Biochemist: A leucine on one of the target's helices lies in the patch where the two helices of our 64-residue minibinder meet an SCP2 domain-containing protein from Thermoprotei.

The target is: MSTFIFPSPEWAKKFCEALNNSKEYGEAGRVWVWPILFITTDLPENLRNLYPSDKPGFILDLYNGECRESRFFEDSSKADAPFVIIARFRDWVDVIQGRESPLSAFLKRKLVLVKGDMSAILRYVNAAIEMVKTAQSVGGV

The starting binder is: QSADKEEQLKFAKEIQPTLEALLRELAAESSSSSSSDSDFQAKAAYELKEYLKEIKKYIKELSQ

Backbone model:
């Protein structure tokens, strides 16, 4: 079994595949049609040499309950999407490991939506919840 | 510091009316539907209601 860590191209690809294999996300994400760029900052020392930019990111091309593609950027300044969410590494890990809900993390400004409309995220809250549950199943955190 | 609290408070106050409007919309849809969509809507309403409680609590705490 190959080891993959968050964040990495392998992790993002596995997350995309896991979303496609989730019946629950397939239902909850049916009307969501916007790619999302996820940016991680403040990486721990063991990952900082991997990503000197300290802001790697990945885009999931989400469409109608499917993830059509994952694209990984070692430097997220070279990436863009209609929705962009930034968080520190430890805050992403807390959400992925279920220690903090994604909605609470937005409220506390641990997850920051820097592009896109928060009302859309709230309207499709079930999709956000199922994405986090799916991310938990990927591992590597 | 106080800038972080100000940003959190601004976000909470900005989102609260949107969240209340969404909950009203979901309530209206649930009362007019008897399909499997009503179960989906009920789950969403529950999550948003819990979030609204958290937002109100957070505003109170940050406003002292």
């Amino acid at each position: 079994m190959s080891t993959f860590i968050f964040p990495s191209p392998e992790w993002a690809k596995k997350f995309c595949e896991a979303l496609n294999n989730s019946k629950e996300y397939g239902e909850a994400g049916r009307v969501w049609v916007w790619p999302i760029l996820f940016i991680t900052t403040d990486l721990p020392e063991n990952l900082r040499n991997l990503y000197p930019s300290d802001k790697p990111g990945f885009i999931l091309d989400l469409y109608n309950g499917e993830c059509r593609e994952s694209r990984f950027f070692e430097d997220s300044s070279k990436a863009d999407a209609p929705f962009v969410i930034i968080a520190r590494f430890r805050d992403w890990v807390d959400v992925i490991q279920g220690r903090e809900s994604p909605l609470s993390a937005f409220l506390k400004r641990k997850l920051v939506l820097v592009k896109g409309d928060m009302s859309a995220i709230l309207r499709y809250v079930n999709a956000a919840i199922e994405m986090v549950k799916t991310a938990q199943s990927v591992g590597g955190v | 510091q106080s800038a972080d609290k100000e940003e959190q408070l601004k976000f909470a106050k900005e989102i609260q009316p949107t969240l209340e409007a969404l909950l009203r919309e979901l309530a209206a849809e649930s009362s007019s539907s008897s399909s499997s969509d009503s179960d989906f809507q009920a789950k969403a309403a529950y999550e948003l209601k819990e979030y609204l409680k958290e937002i109100k609590k957070y505003i109170k705490e940050l406003s002292q």

How are we judging mutations?

Structural biologist: The structures and the effects on binding are a model's informed guesses, with nothing measured. That leucine is the target's L107, and the site also includes its L103, M118, L122 and V125, with R109, R123 and N126 nearby. Each candidate is compared with the reference, the best design so far.

Biochemist: Take F11P, I15E and E25L, in the binder's first helix. Stronger or weaker?

Structural biologist: Far weaker, by prediction, with no reliable placement on the target. F11 normally rests against the target's F106, L107, R109 and M118, and E25 pairs with its R123. Proline probably disrupts the helix, while leucine cannot form that salt bridge.

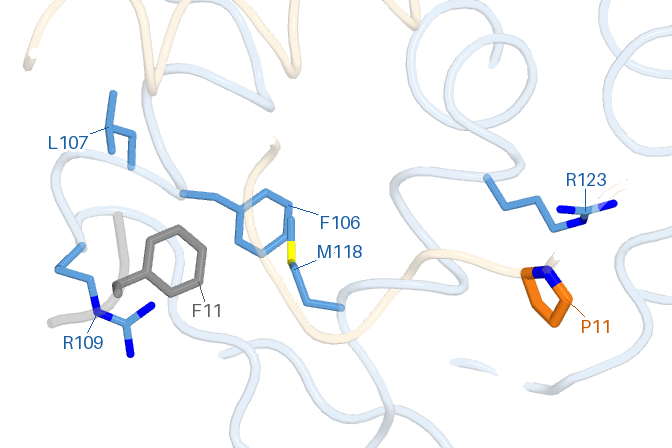
F11P overlaid on the earlier pose near F106, L107, R109 and M118, with the old side chain gray, the new one orange and target residues blue. These views use one predicted model apiece and draw its polar contacts as dashes; the text follows the consensus of the predictions, so the two can differ.

Biochemist: Do Q8A in the first helix and E47H and Y51F in the second improve binding?

Structural biologist: Yes, predicted binding rises, and this becomes the reference. F51 loses tyrosine's hydrogen bond to the target's L103 backbone but still lies against L103, L107 and L122, a greasy patch that plausibly prefers a plain ring. H47 keeps glutamate's contacts with the target's V125 and I129, while A8 gives up a hydrogen bond to its K108 backbone. No mutation can take sole credit.

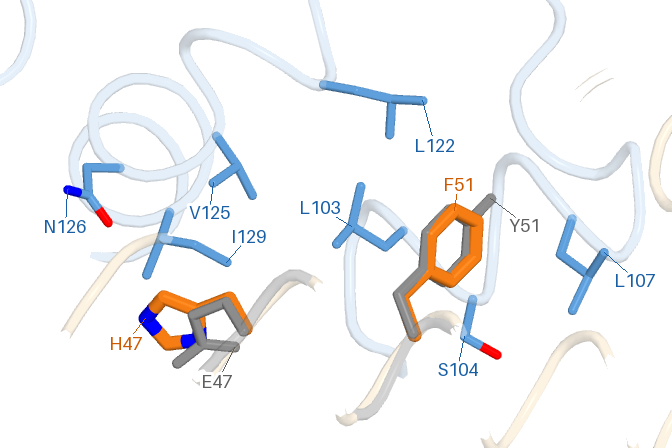
Y51F and E47H with the target's L103, L107, L122, V125 and I129.

Biochemist: Does binding drop with E7D, F11M and F51Y?

Structural biologist: Yes, sharply in the model. Y51 regains its hydrogen bond, but M11 loses the ring's contact with the target's L107. Position 7 only grazes R109 either way. The cost may come from both the lost packing and the restored hydroxyl.

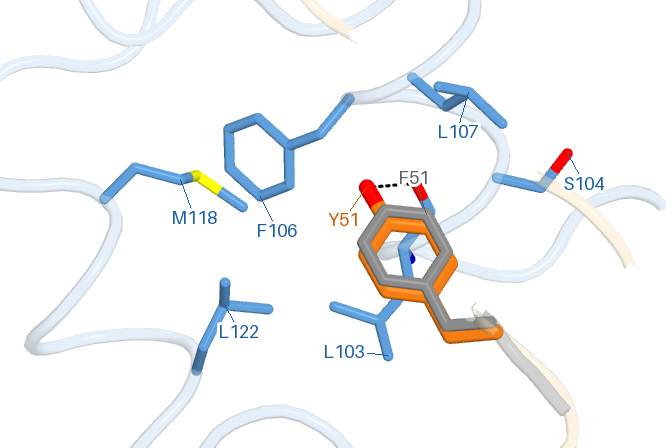
F51Y among the target's L103, L107 and L122.

Biochemist: Can F40W, L48R, F51W and E54Y, along the second helix, at least match the reference?

Structural biologist: No, they are predicted to fall short. W40 and R48 gain hydrogen bonds to the target's backbone, and Y54 reaches L103. However, R48 abandons L122 and V125, and W51 trades L107 for V125. The additions apparently don't repay the disturbed hydrophobic packing.

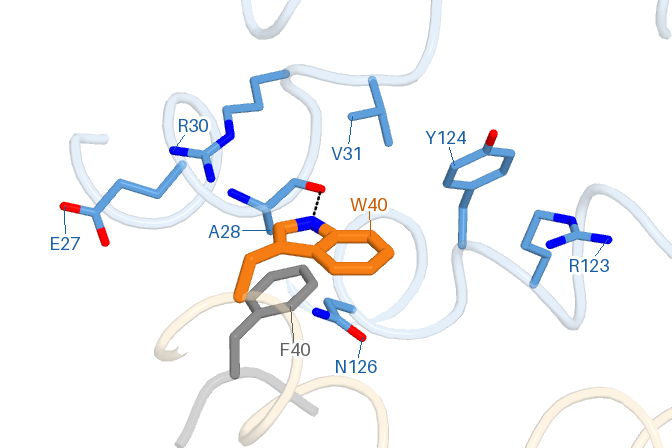
F40W near the target's A28, Y124 and N126.

Biochemist: Which way does binding go with E7K, I15R, E25S and Y58F?

Structural biologist: Down, the model says. S25 loses the salt bridge to the target's R123. R15 rests on M118 but brings charge to a nonpolar spot, and K7 grazes the like-charged R109, both plausible penalties. F58, late in the second helix, keeps its L107 contact.

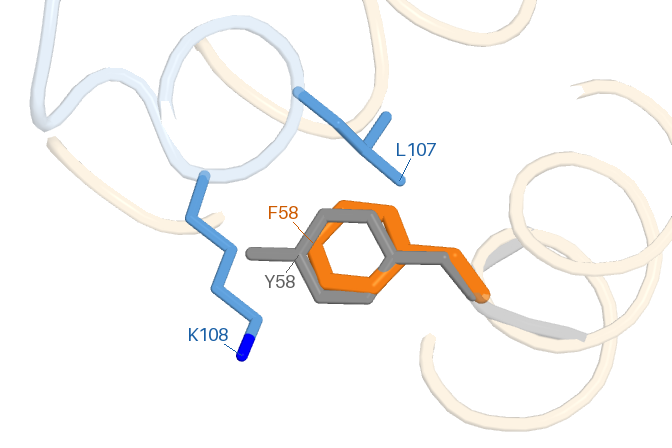
Y58F beside the target's L107 and K108.

Biochemist: Is there a gain from E25V, L48E, E54M and I55V?

Structural biologist: No, computed binding stays about level, so we keep the reference. The R123 salt bridge goes, as do the hydrogen bonds to the target's S104 and N126, and E48 leaves L122. Meanwhile M54 adds L103, V55 retains L107, and the binder's T18 and L19 settle onto L122. New packing may offset the losses.

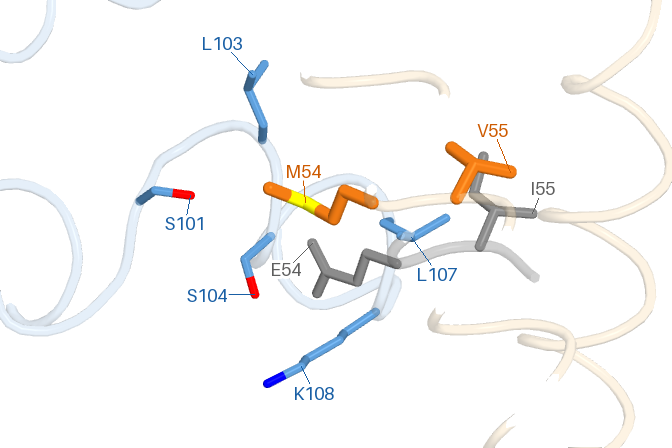
E54M and I55V near the target's L103, S104 and L107.

Biochemist: Do A8Y, F51I and I55Y weaken it?

Structural biologist: Yes, predicted binding falls steeply, and no convincing complex emerges. All three positions border the target's L107 in the reference. The tyrosines might crowd it, while isoleucine may not fill the ring's place.

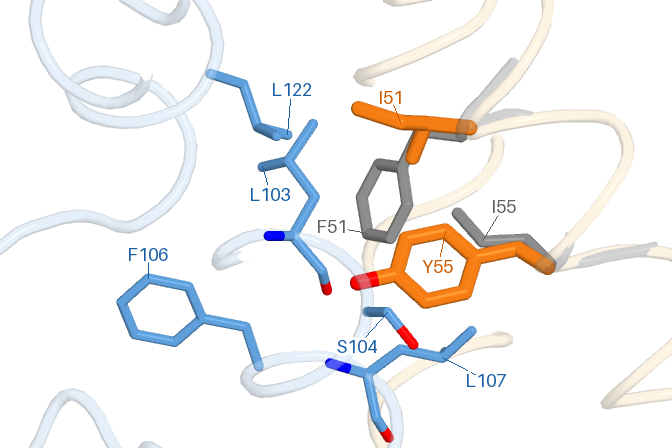
F51I and I55Y overlaid on the earlier pose near the target's L103, L107 and L122.

Biochemist: Does a candidate with A8S, F11L, A12L and E25Q hold its own?

Structural biologist: No, it is predicted to be far worse, without a dependable pose. It removes the ring at 11 and the charge facing the target's R123, and enlarges an alanine next to L107. I can't separate those effects.

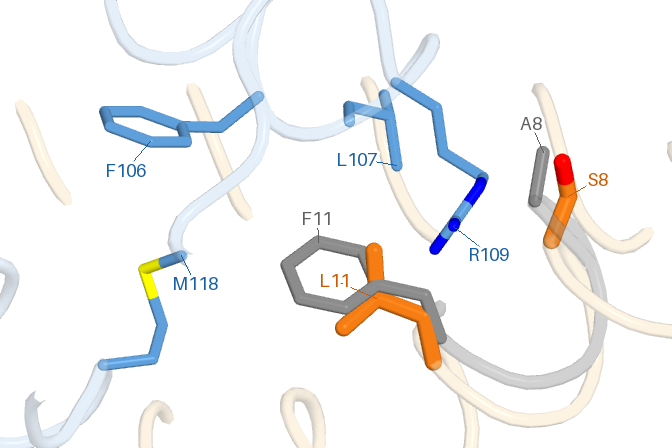
F11L and A8S near the target's L107, R109 and M118.

Biochemist: Stronger or weaker with A44R and I55F, both in the second helix?

Structural biologist: Weaker, as modelled. R44 keeps alanine's backbone bond to N126 and adds a hydrogen bond to the R123 backbone, but its charge approaches that target arginine, which probably repels it. F55 still touches L107, while the binder's L48 slips off L122 and its E54 off L107.

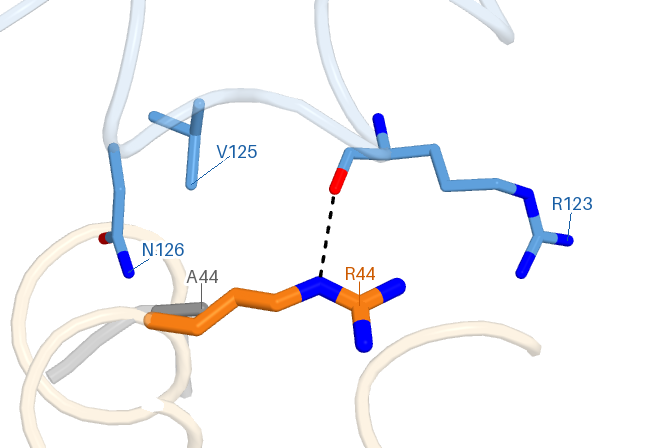
A44R with the target's R123, V125 and N126.

Biochemist: Do L48I, F51A and E54Q help?

Structural biologist: No, expected binding is much poorer. Of the target's leucines under the old ring, A51 reaches only L103. I48 merely brushes L122, and Q54 loses the S104 hydrogen bond. The first helix gains contacts, but they seem unable to replace that packing.

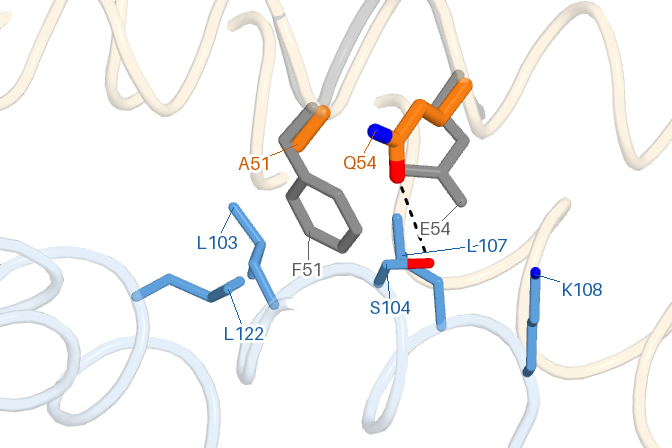
F51A and E54Q with the target's L103, S104, L107 and L122.

Biochemist: Is binding lower after A8G, F11E, T18E and K43R?

Structural biologist: Yes, far lower in the prediction, despite new salt bridges from E11 to the target's R109 and from R43 to its E130. E11 gives up L107 and M118, and E18 drifts from S119. Exposed charge pairs are probably poor substitutes for nonpolar contact, and glycine may loosen the helix.

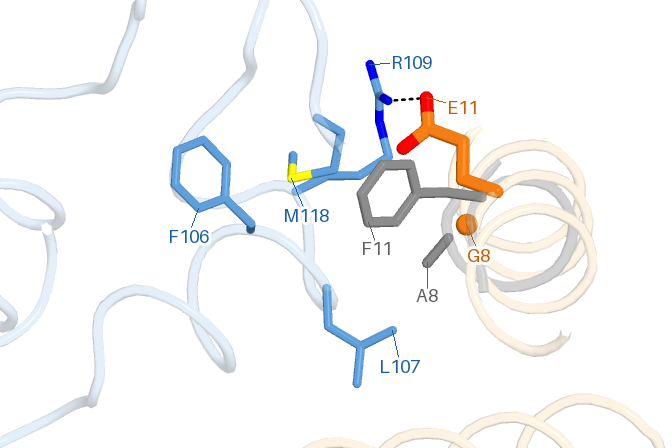
F11E and A8G near the target's L107, R109 and M118.

Biochemist: Are K43N, H47S, F51M and E54Q as good as the reference?

Structural biologist: No, they fall far below it in the model, which can't place the binder with confidence. Serine is probably too short to span the target's V125 and I129 as histidine does, and flexible methionine may fit the leucine patch less well than phenylalanine.

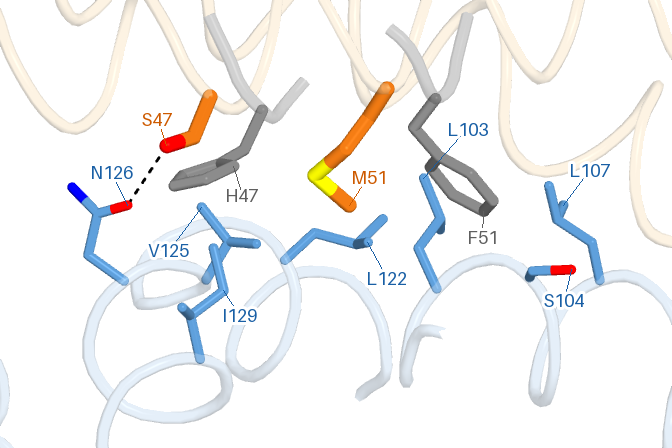
F51M and H47S near the target's L103, L107, L122, V125 and I129.

Biochemist: What about L22I, H47Q, L48Y and F51A: tighter or looser?

Structural biologist: Much looser, by prediction. I22 preserves its contacts with the target's L122 and R123, and Y48 swaps packing on L122 for a hydrogen bond to its backbone. But Q47 loses V125, A51 again reaches only L103, and the backbone bonds to N126 vanish. The second helix seems to lose its footing.

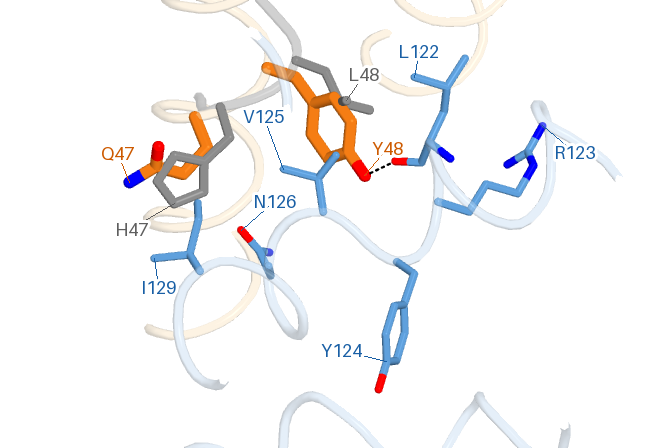
L48Y and H47Q with the target's L122, V125 and I129.

Biochemist: Do F11H and T18K, in the first helix, make a better binder?

Structural biologist: Yes, computed binding improves, giving a new reference. H11 loses the target's M118 but keeps L107 and R109 and adds a hydrogen bond to the F106 backbone, so a polar ring seems to suit this spot. K18 only skims D117 and S119, less contact with S119 than threonine has. Elsewhere, the binder's D4 gains a backbone hydrogen bond with R109, I15 meets L107 and E29 pairs with R123. The two mutations share the credit.

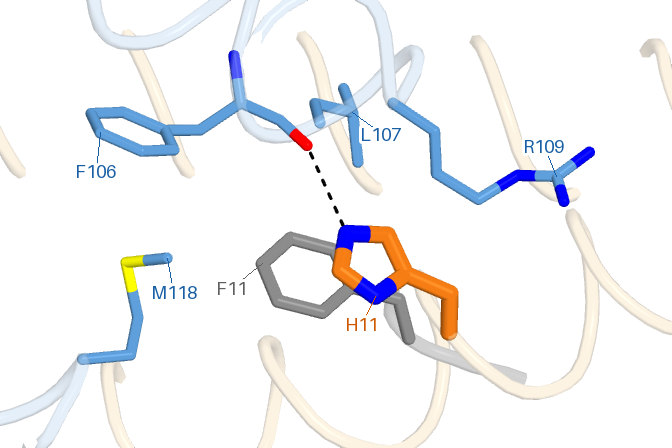
F11H with the target's F106, L107, R109 and M118.

Biochemist: Does binding suffer with F40W, L48F, F51L and Y58F?

Structural biologist: Yes, badly in the model, leaving no trustworthy pose to inspect. In the reference, L48 and F51 both touch the target's L122. Exchanging their side chains keeps the hydrophobicity but may spoil the fit.

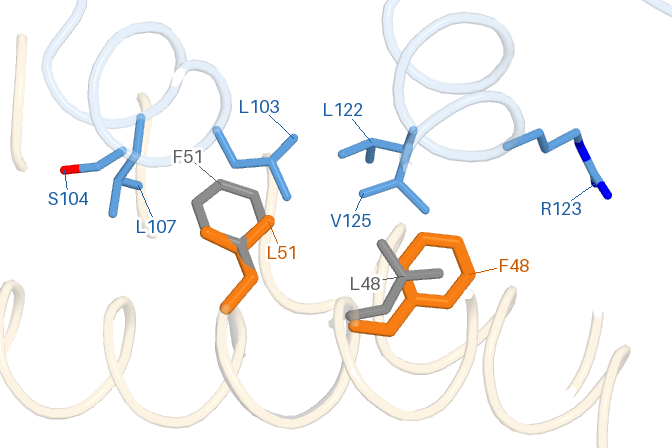
F51L and L48F near the target's L103, L107, L122 and V125.

Biochemist: Do E29K and Y58F clear the bar?

Structural biologist: No, predicted binding is weaker. E29's salt bridge with the target's R123 becomes an encounter between positive charges, the likeliest cause. F58 keeps tyrosine's contacts with L107 and K108, though the binder's D4 loses its bond to R109.

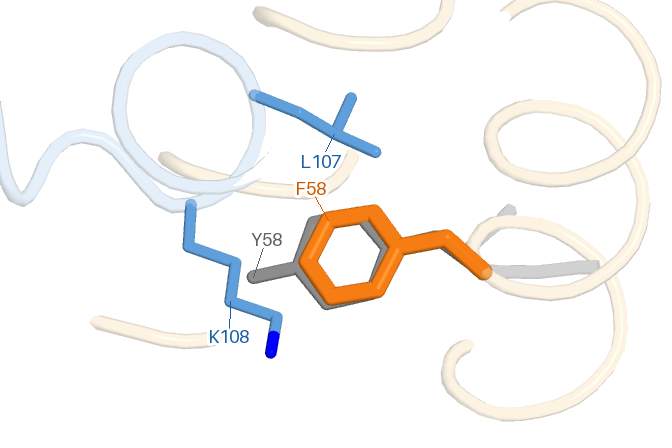
Y58F next to the target's L107 and K108.

Biochemist: Stronger or weaker for K18A, L26R and Y58F?

Structural biologist: Weaker, the model suggests. Unlike leucine, R26 hydrogen-bonds to the target's R123 backbone, but the binder's E29 loses its salt bridge there, perhaps because of the added positive charge. A18 still just grazes S119, F58 loses K108, and D4's bond to R109 goes.

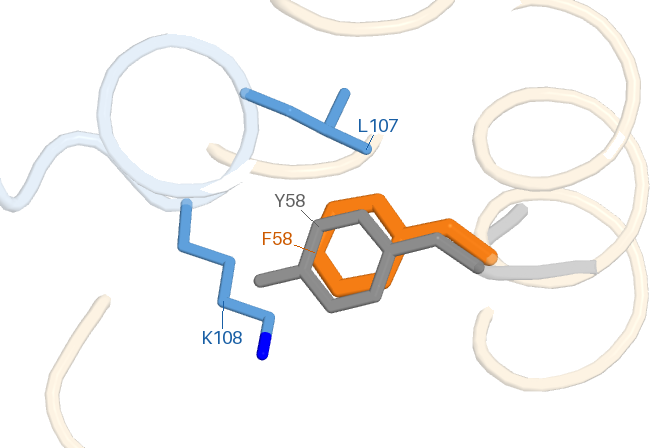
Y58F facing the target's L107 and K108.

Biochemist: Is binding better with I15M and L22T in the first helix, and F40G and K49R in the second?

Structural biologist: Yes, it is predicted to rise, and this becomes the reference. M15 extends isoleucine's contact with the target's L107 to F106 and M118, plausibly because it is longer and more flexible. T22 retains L122 and R123. G40 sheds the ring's packing on A28 and N126 but keeps the backbone bond to N126, and A44 regains its own. Position 49 stays clear of the target. No mutation is isolated here.

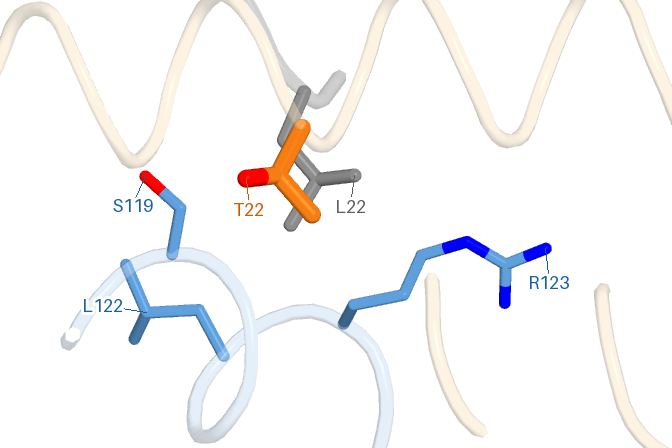
L22T beside the target's S119, L122 and R123.

Biochemist: Which design is best overall?

Structural biologist: That one, with a confidently modelled interface and far better predicted binding than the start. It carries Q8A, F11H, I15M, T18K, L22T, F40G, E47H, K49R and Y51F.

Its sequence is: QSADKEEALKHAKEMQPKLEATLRELAAESSSSSSSDSDGQAKAAYHLREFLKEIKKYIKELSQ

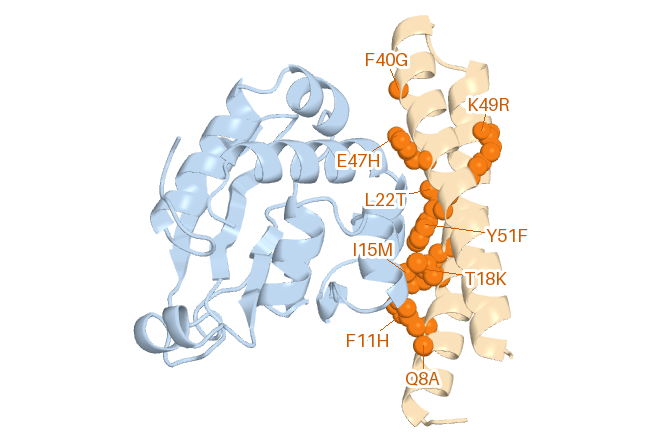
The final complex, with the target pale blue, the binder pale orange and side chains that differ from the start as orange spheres.

Biochemist: So what does this target want?

Structural biologist: The predictions favor covering its L103, L107 and L122 with phenylalanine at binder position 51, supported by L48, I55 and Y58. They favor a ring at 11, with histidine also bonding to the F106 backbone, and a flexible nonpolar chain at 15 reaching M118. The binder's H47 covers V125 and I129, E54 bonds to S104, and small residues at 40 and 44 suffice for backbone bonds to N126. Around the edges, its acidic D4, E29 and D37 pair with the target's R109, R123 and R30.

They disfavor shrinking or reshaping F51, losing the ring at 11, proline in the first helix, and positive charge close to R123. Y58F appears only in weaker candidates, though never alone. Since the mutations come in groups, each of these preferences is an inference.